# Reshaping a nanobody's interface with an ASCH domain protein

The target is an ASCH domain-containing protein from Micrococcales, and the sequence used here may represent just one domain of it.

Target sequence: MRVITIRQPWAWAIIYSGKDVENRSRNIAGDYRGPVAIHAGLVGASPTDSAWLNAPLTDGPMRHADRLSVRGQIIGVVDLVGTHHWSDCLDGAFGCSPWALSDCWHIALANPRPIDPIPYKGALGLTTIADPVVLGRLRATL

The binder was a nanobody of 114 residues, numbered sequentially along the chain rather than by an antibody scheme.

Starting nanobody: DVQLQESGGGLVQAGGSLRLSCAASGSLSDALIVGWWRQAPGKEREFVARIEYNGTTTLADSVKGRFTISIDSAENTLALQMNRLKPEDTAVYYCFAIYVRVYWGQGTQVTVSS

Computed backbone of the complex, before any changes:
Amino acid sequence: MRVITIRQPWAWAIIYSGKDVENRSRNIAGDYRGPVAIHAGLVGASPTDSAWLNAPLTDGPMRHADRLSVRGQIIGVVDLVGTHHWSDCLDGAFGCSPWALSDCWHIALANPRPIDPIPYKGALGLTTIADPVVLGRLRATL
Amino acid sequence: DVQLQESGGGLVQAGGSLRLSCAASGSLSDALIVGWWRQAPGKEREFVARIEYNGTTTLADSVKGRFTISIDSAENTLALQMNRLKPEDTAVYYCFAIYVRVYWGQGTQVTVSS
């Protein structure tokens, strides 16, 4: 099982809000396709990237909104189904997802599966989970 | 929930212009992404134009040089100015805004006659 660290609220958005693209400056996935654990990082989105942090987080019925503040934990699993650079995106721009950003790699994600949060120490990029306790908890939940 | 409502659609001759407007109940300047998609009959929804949180503006290749997207901060509306319209621009046009969730308007019909 591979794991990726993502800053909140985007880790939550991937699991609960239909965010089906992760935007990265490099293709951190390479040729990997398959299950990826979504780890909510210890550091939230930066203030300079934070126009959306002023969004109405208290709007209507938001499923599992209590998990927006979860950090340092795995919150779900997705399937990594593809990667492409923005310049190669379907239909010349953003045809892959409304969540895709310009001038980056689009990592396509599918089949989000929430889990009870599992404490985990994050790392840069797409890494392999080695801890058998964490792997056992992931298998038992999925 | 953020409510989005489009207006300004209608029937126009090829070569003509329309201005679409999208009113929002939440601040558009706080969104991650705001923009327009369209859907022609029997086709999948396609990207038209958008503004990202940092001001980066992108238009689809098919509309570059003809369409302009902007936010009116005073009115809290998203606008799409459509010039030199072609019959292939005929579609339902949807406003969208992304905060932590994606919000879509109900759509407004644009019909370009030849």

The site on the target combined helical residues, including P9, W10, W12, D49 and W52, with loops bearing S17, A55 to T58, A93, F94 and P98 to S102. Every structure and binding outcome described here came from computation, not experiment. Each round mutated the best design so far and was judged against it.

## The CDR1 and CDR2 loops and the base of CDR3

Round 1 made L32H in CDR1, and the mutant was predicted to bind the target more avidly than the starting design. Leucine had rested against the target's W10 and W52, whereas histidine kept W10 and exchanged W52 for the target's L101. A flat, polar ring may suit this spot better than a branched hydrocarbon. L32H was carried forward.

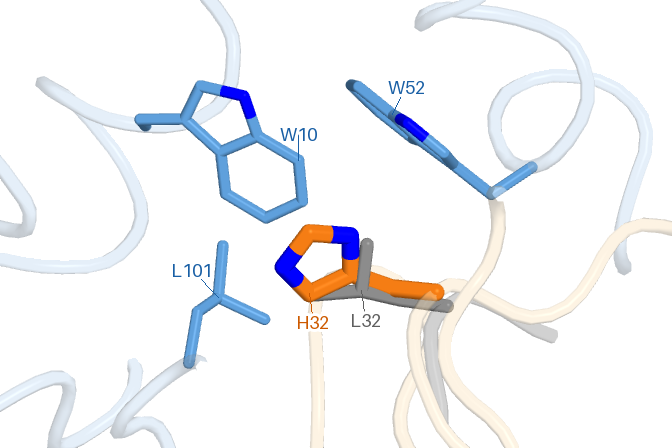
L32H beside target W10, W52 and L101, with the old side chain gray, the new one orange and target residues blue. The close-ups each come from a single predicted structure, whose polar contacts are dashed; only those that persist from model to model count as bonds in the text.

Round 2 combined Y53F in CDR2 with R101A in CDR3, and their predicted effect was to strengthen binding. The binder's Y53 had grazed target D49 and L101, and phenylalanine grazed only L101. The binder's R101 had leaned on target P61, while alanine just brushed target S17 and W99. These light contacts did not explain the gain, and neither mutation could be credited alone. Both were kept.

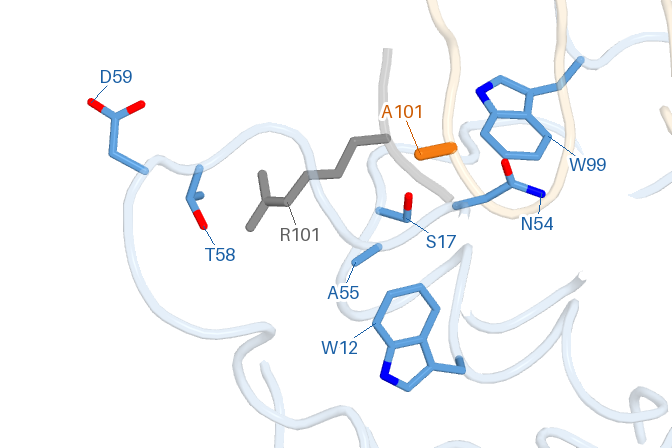
R101A, with nearby target residues including S17, D59 and W99.

In round 3, our calculations indicated that the reversion H32L strongly disfavored complex formation. Leucine returned to target W10 and W52 and gave up target L101. The binder's V2 and Y103 picked up contacts with target P56, evidently without compensating. This supported the lesson of round 1, and histidine stayed.

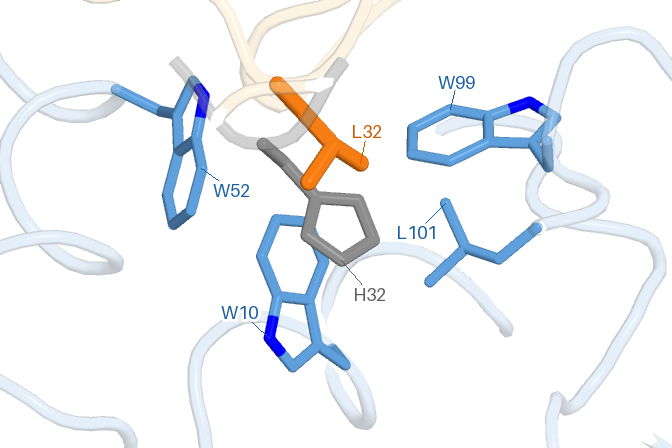
H32L among target W10, W52, W99 and L101.

Round 4 tried F53V, a mutant expected to bind less avidly than the best design so far. Phenylalanine had only skimmed target L101, and valine settled against target T48 instead. A new contact is therefore no guarantee of improvement; perhaps the aromatic ring suited this position better than a short, branched side chain. F53 was retained.

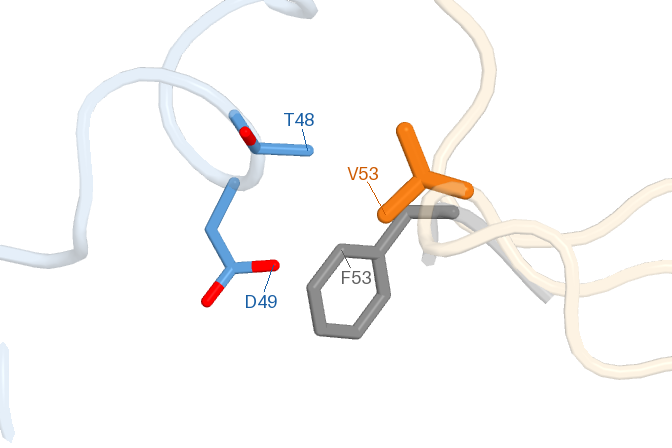
F53V near target T48 and D49, with the old binder laid onto the new pose.

## CDR3 and its neighbors in CDR2

Round 5 introduced V100L in CDR3, and its computed effect was to strengthen binding. Valine had touched target P9 and W12 and made a backbone hydrogen bond to target S17. Leucine preserved all of this and also reached the target's W52, M62 and L68. The extra carbon probably let it fill a hydrophobic pocket that valine left partly empty. V100L joined the best design so far, whose model also showed a hydrogen bond from binder H32 to target D49.

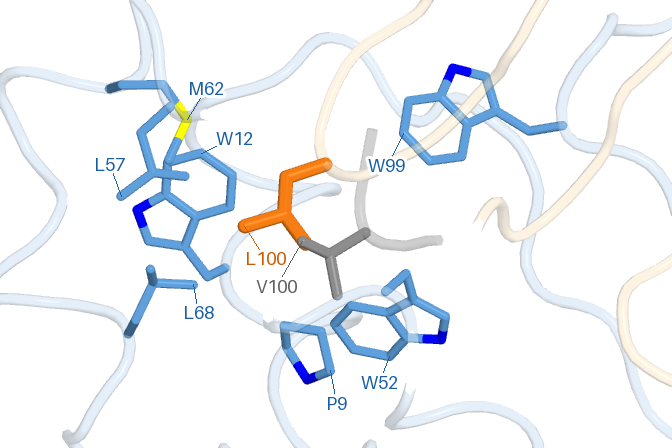
V100L amid target P9, W12, W52, M62 and L68.

Round 6 paired L100F with V102F, which our calculations indicated was highly unfavorable to complex formation. The binder's F100 kept target W12, W52 and the S17 bond, but traded P9, M62 and L68 for A55 and L57. At binder position 102, contact moved from target W99 to P98, and the H32 bond to target D49 disappeared. Either larger side chain could have been responsible, and both were discarded.

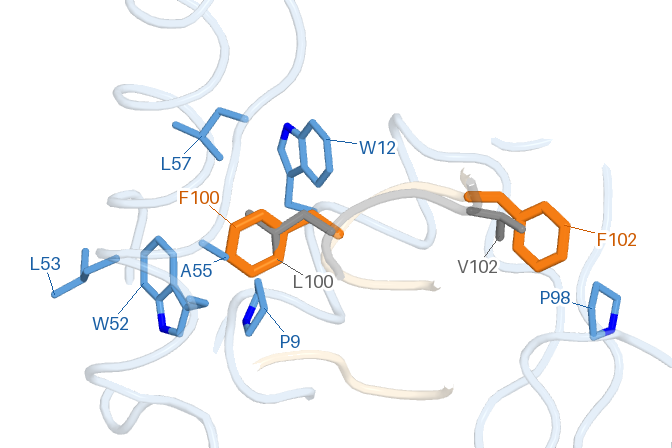
L100F and V102F, with target residues including W12, W52, L57 and P98.

Round 7 made R50H in CDR2 together with L100N, and this mutant was predicted to bind far less avidly than the best design so far. The binder's R50 had lain against target F94 and hydrogen-bonded to the backbone of target A100, while its L100 had filled the pocket. The mutant could not be placed reliably on the target, so its contacts were unknown. Shorter reach at 50 and a polar amide at 100 were both plausible causes. Neither was kept.

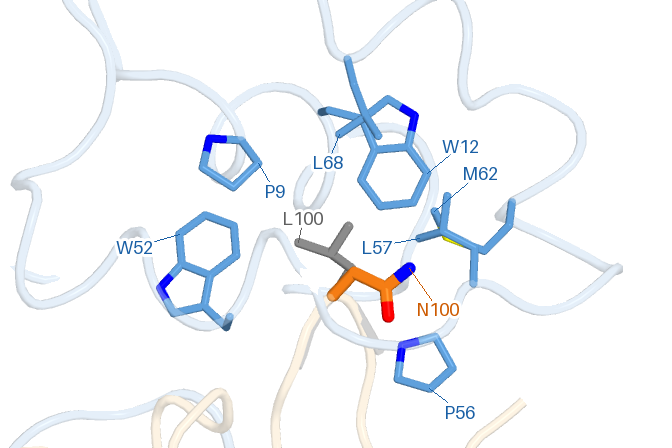
L100N near target P9, W12, W52, M62 and L68, with the variant laid onto the earlier design's pose.

Round 8 tested L100F alone, and its modelled effect was to weaken binding sharply. Phenylalanine held on to target W12, W52 and the S17 bond and gained L57, but lost P9, M62 and L68. The binder's Y99 also met target L57, while its H32 again lost the bond to D49. The rigid ring seemed unable to sit where leucine did, disturbing the interface as far away as CDR1. Leucine remained.

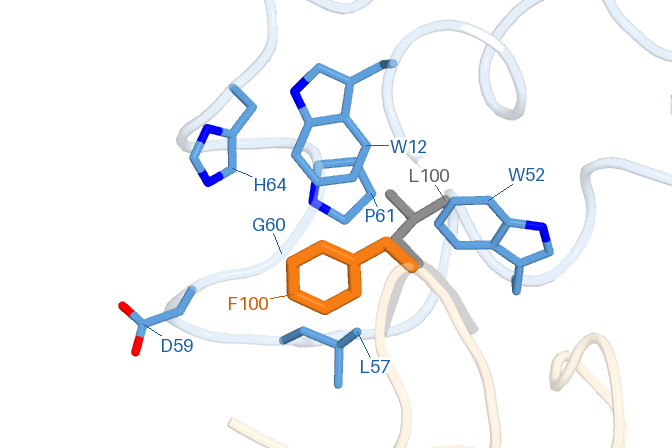
L100F beside target residues including W12, W52 and L57.

In round 9, our calculations indicated that V102M was roughly neutral toward complex formation. Valine had rested on target W99. Methionine covered both W99 and P98, and the binder's framework W37 also touched target P98. The flexible side chain appeared to be accommodated without adding anything useful, so valine stayed.

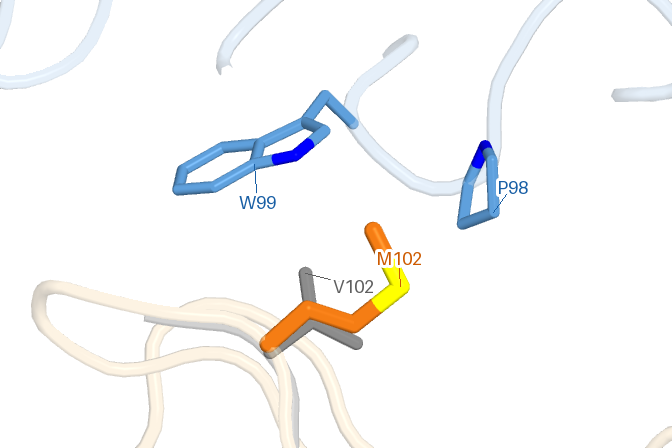
V102M next to target P98 and W99.

Round 10 combined F53Y with L100F, giving a mutant expected to bind much less avidly than the best design so far. At binder position 53, the ring lay against target D49 with or without its hydroxyl. F100 kept the S17 bond and touched target W12, W52, L53, L57 and L68, but again missed P9 and M62, and the H32 bond to D49 was lost. Since L100F had done poorly alone, this said little about tyrosine. The pair was dropped.

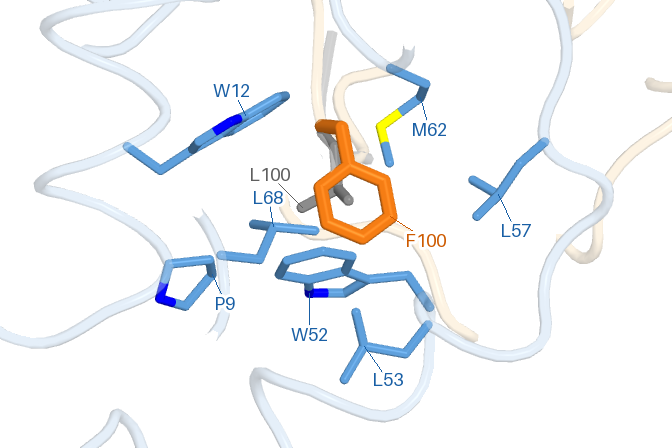
L100F surrounded by target P9, W12, W52, L53, L57, M62 and L68.

## The target loop from F94 to S102

Round 11 made R50D and V102I, whose predicted effect was to weaken binding greatly. No dependable pose emerged to show what replaced the arginine's contacts with target F94 and A100, or the valine's with target W99. Aspartate is short and cannot donate a hydrogen bond to a backbone carbonyl as arginine can, making it the likelier cause, although the mutations were not separated. Both were set aside.

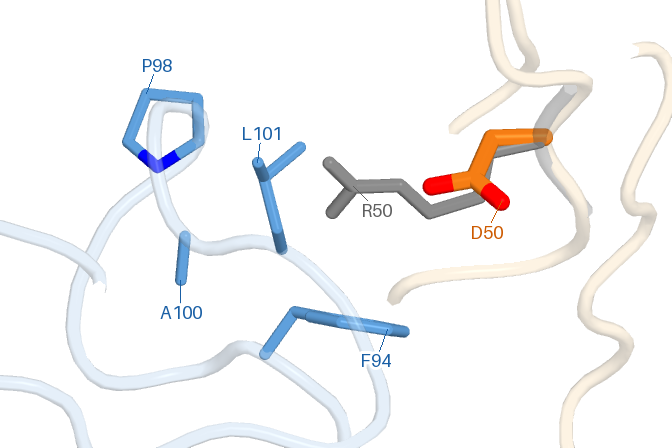
R50D near target F94, P98, A100 and L101, with the variant laid onto the earlier design's pose.

In round 12, our calculations indicated that T58S in CDR2 made little difference to complex formation. Serine sat against target F94 just as threonine had, suggesting that the methyl group contributed little. The binder kept T58.

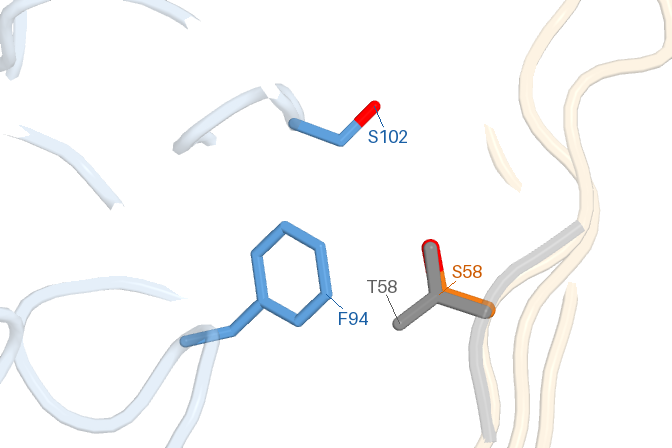
T58S near target F94 and S102.

Round 13 tried I33Y in CDR1, and the mutant was predicted to bind far less avidly than the best design so far. Tyrosine kept isoleucine's contact with target L101 and added W99. Elsewhere, binder W37 met target G95, and binder V102 and W104 met target P98. However, the binder's H32 lost both target L101 and its bond to D49, and its R50 came away from target F94. The bulky ring probably shifted the interface at the expense of more valuable contacts. I33 was retained.

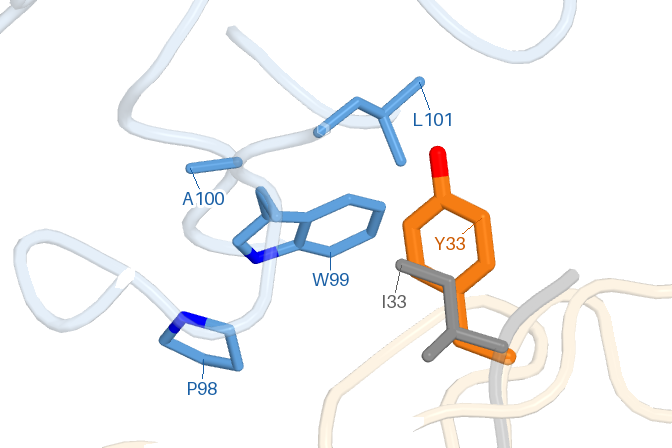
I33Y beside target P98, W99, A100 and L101.

Round 14 paired E52Q in CDR2 with I98Y in CDR3, and their computed effect was to weaken binding severely. The binder's E52 had touched target L101 and hydrogen-bonded to both the side chain and backbone of S102, while its I98 had rested on target P98 and W99. The mutant's position on the target was too uncertain to interpret. Losing a charged hydrogen-bond acceptor or crowding the loop could each account for the result, and neither mutation was kept.

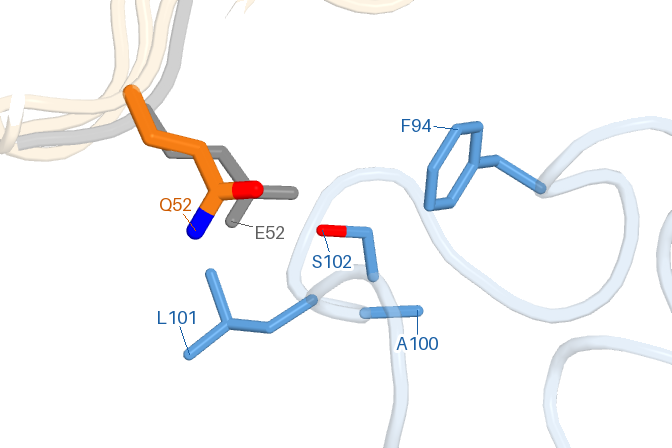
E52Q near target F94, A100, L101 and S102, with the variant laid onto the earlier design's pose.

In round 15, our calculations indicated that R50M alone strongly disfavored complex formation. Once more there was no trustworthy pose. Methionine might mimic the arginine's hydrocarbon stem against target F94, but it cannot donate the hydrogen bond to the target's A100 backbone. Together with the histidine and aspartate variants, this suggested that the position needed both length and a hydrogen-bond donor. R50 stayed.

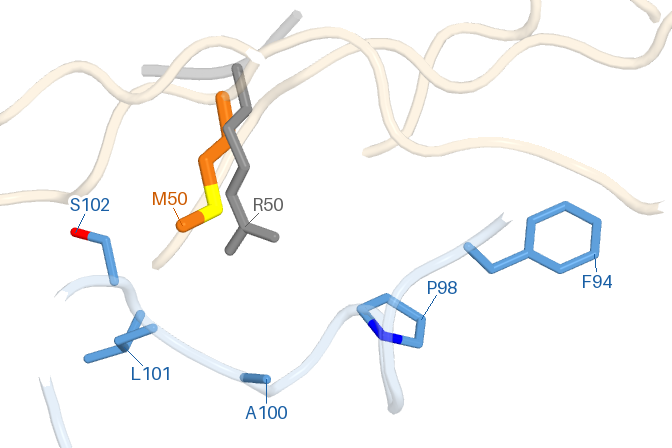
R50M with target F94, P98, A100, L101 and S102.

## The rim of the interface

Round 16 made D30V in CDR1, a mutant expected to bind about as avidly as the best design so far. Aspartate had scarcely reached target A51, whereas valine nestled against A51 and W52. Binder F53 also gained target L101, and binder Y99 gained target W52 and L57. The added contacts brought no clear predicted benefit, so D30 remained.

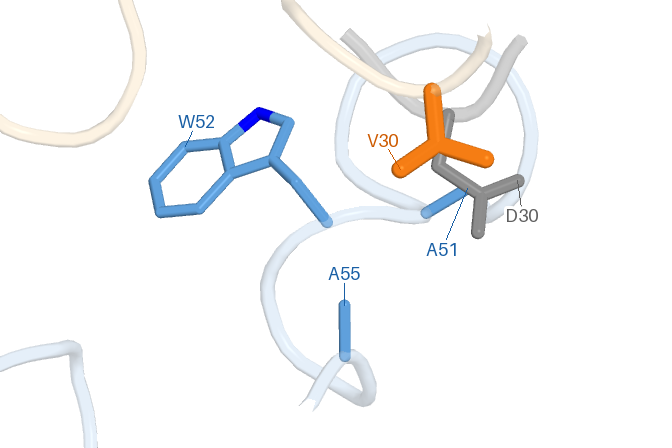
D30V beside target A51, W52 and A55.

Round 17 tested A101I in CDR3, and its predicted effect was to weaken binding. Alanine had made only glancing contact with target S17 and W99. Isoleucine pressed against target P61, as arginine had before round 2. Both larger residues belonged to less favored designs, hinting that a small side chain fitted best here. Alanine was kept.

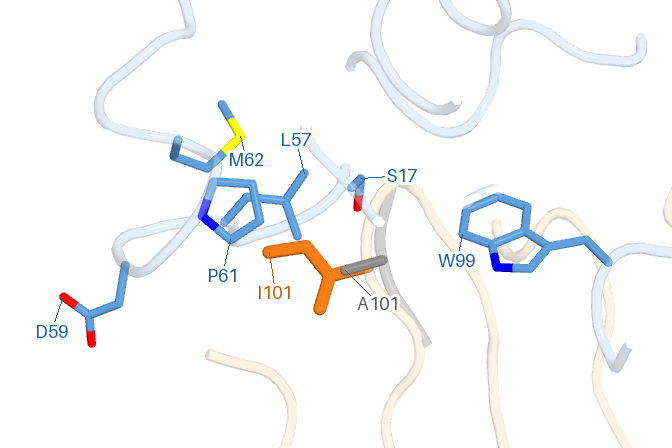
A101I among target residues including S17, P61 and W99.

## What this target wants from a binder

The best design overall came from round 5 and carried L32H, Y53F, V100L and R101A. It was predicted to bind far better than the starting nanobody, and its interface was modelled with confidence.

Final nanobody: DVQLQESGGGLVQAGGSLRLSCAASGSLSDAHIVGWWRQAPGKEREFVARIEFNGTTTLADSVKGRFTISIDSAENTLALQMNRLKPEDTAVYYCFAIYLAVYWGQGTQVTVSS

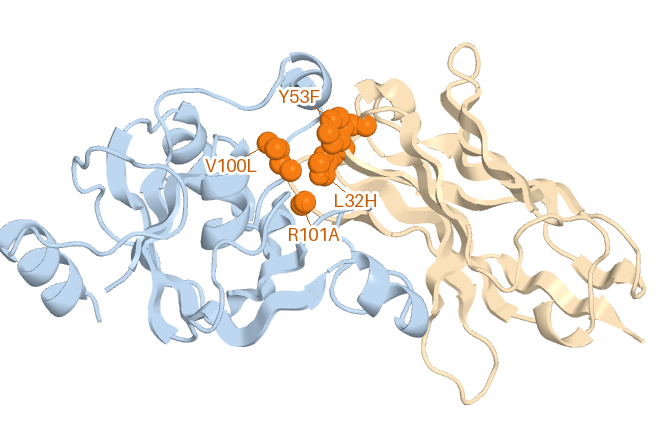
The final complex, with the target pale blue, the binder pale orange and the side chains that differ from the start as orange spheres.

The predictions favored leucine at binder position 100, filling the pocket of target P9, W12, W52, M62 and L68 better than either valine or phenylalanine. They favored histidine at 32, between target W10 and L101 and hydrogen-bonded to D49, and arginine at 50, lying on target F94 and bonding to the A100 backbone. They also preferred a compact hydrophobic residue at 33, an aromatic ring at 53 and a small side chain at 101.

Binder E52 and I98, which held the target loop from P98 to S102, looked worth preserving, though they were only changed together. Positions 30, 58 and 102 tolerated the single substitutions tried, without gain. Above all, the predictions argued against replacing R50 or putting a large aromatic ring at 33 or 100, where new contacts came at the cost of established ones.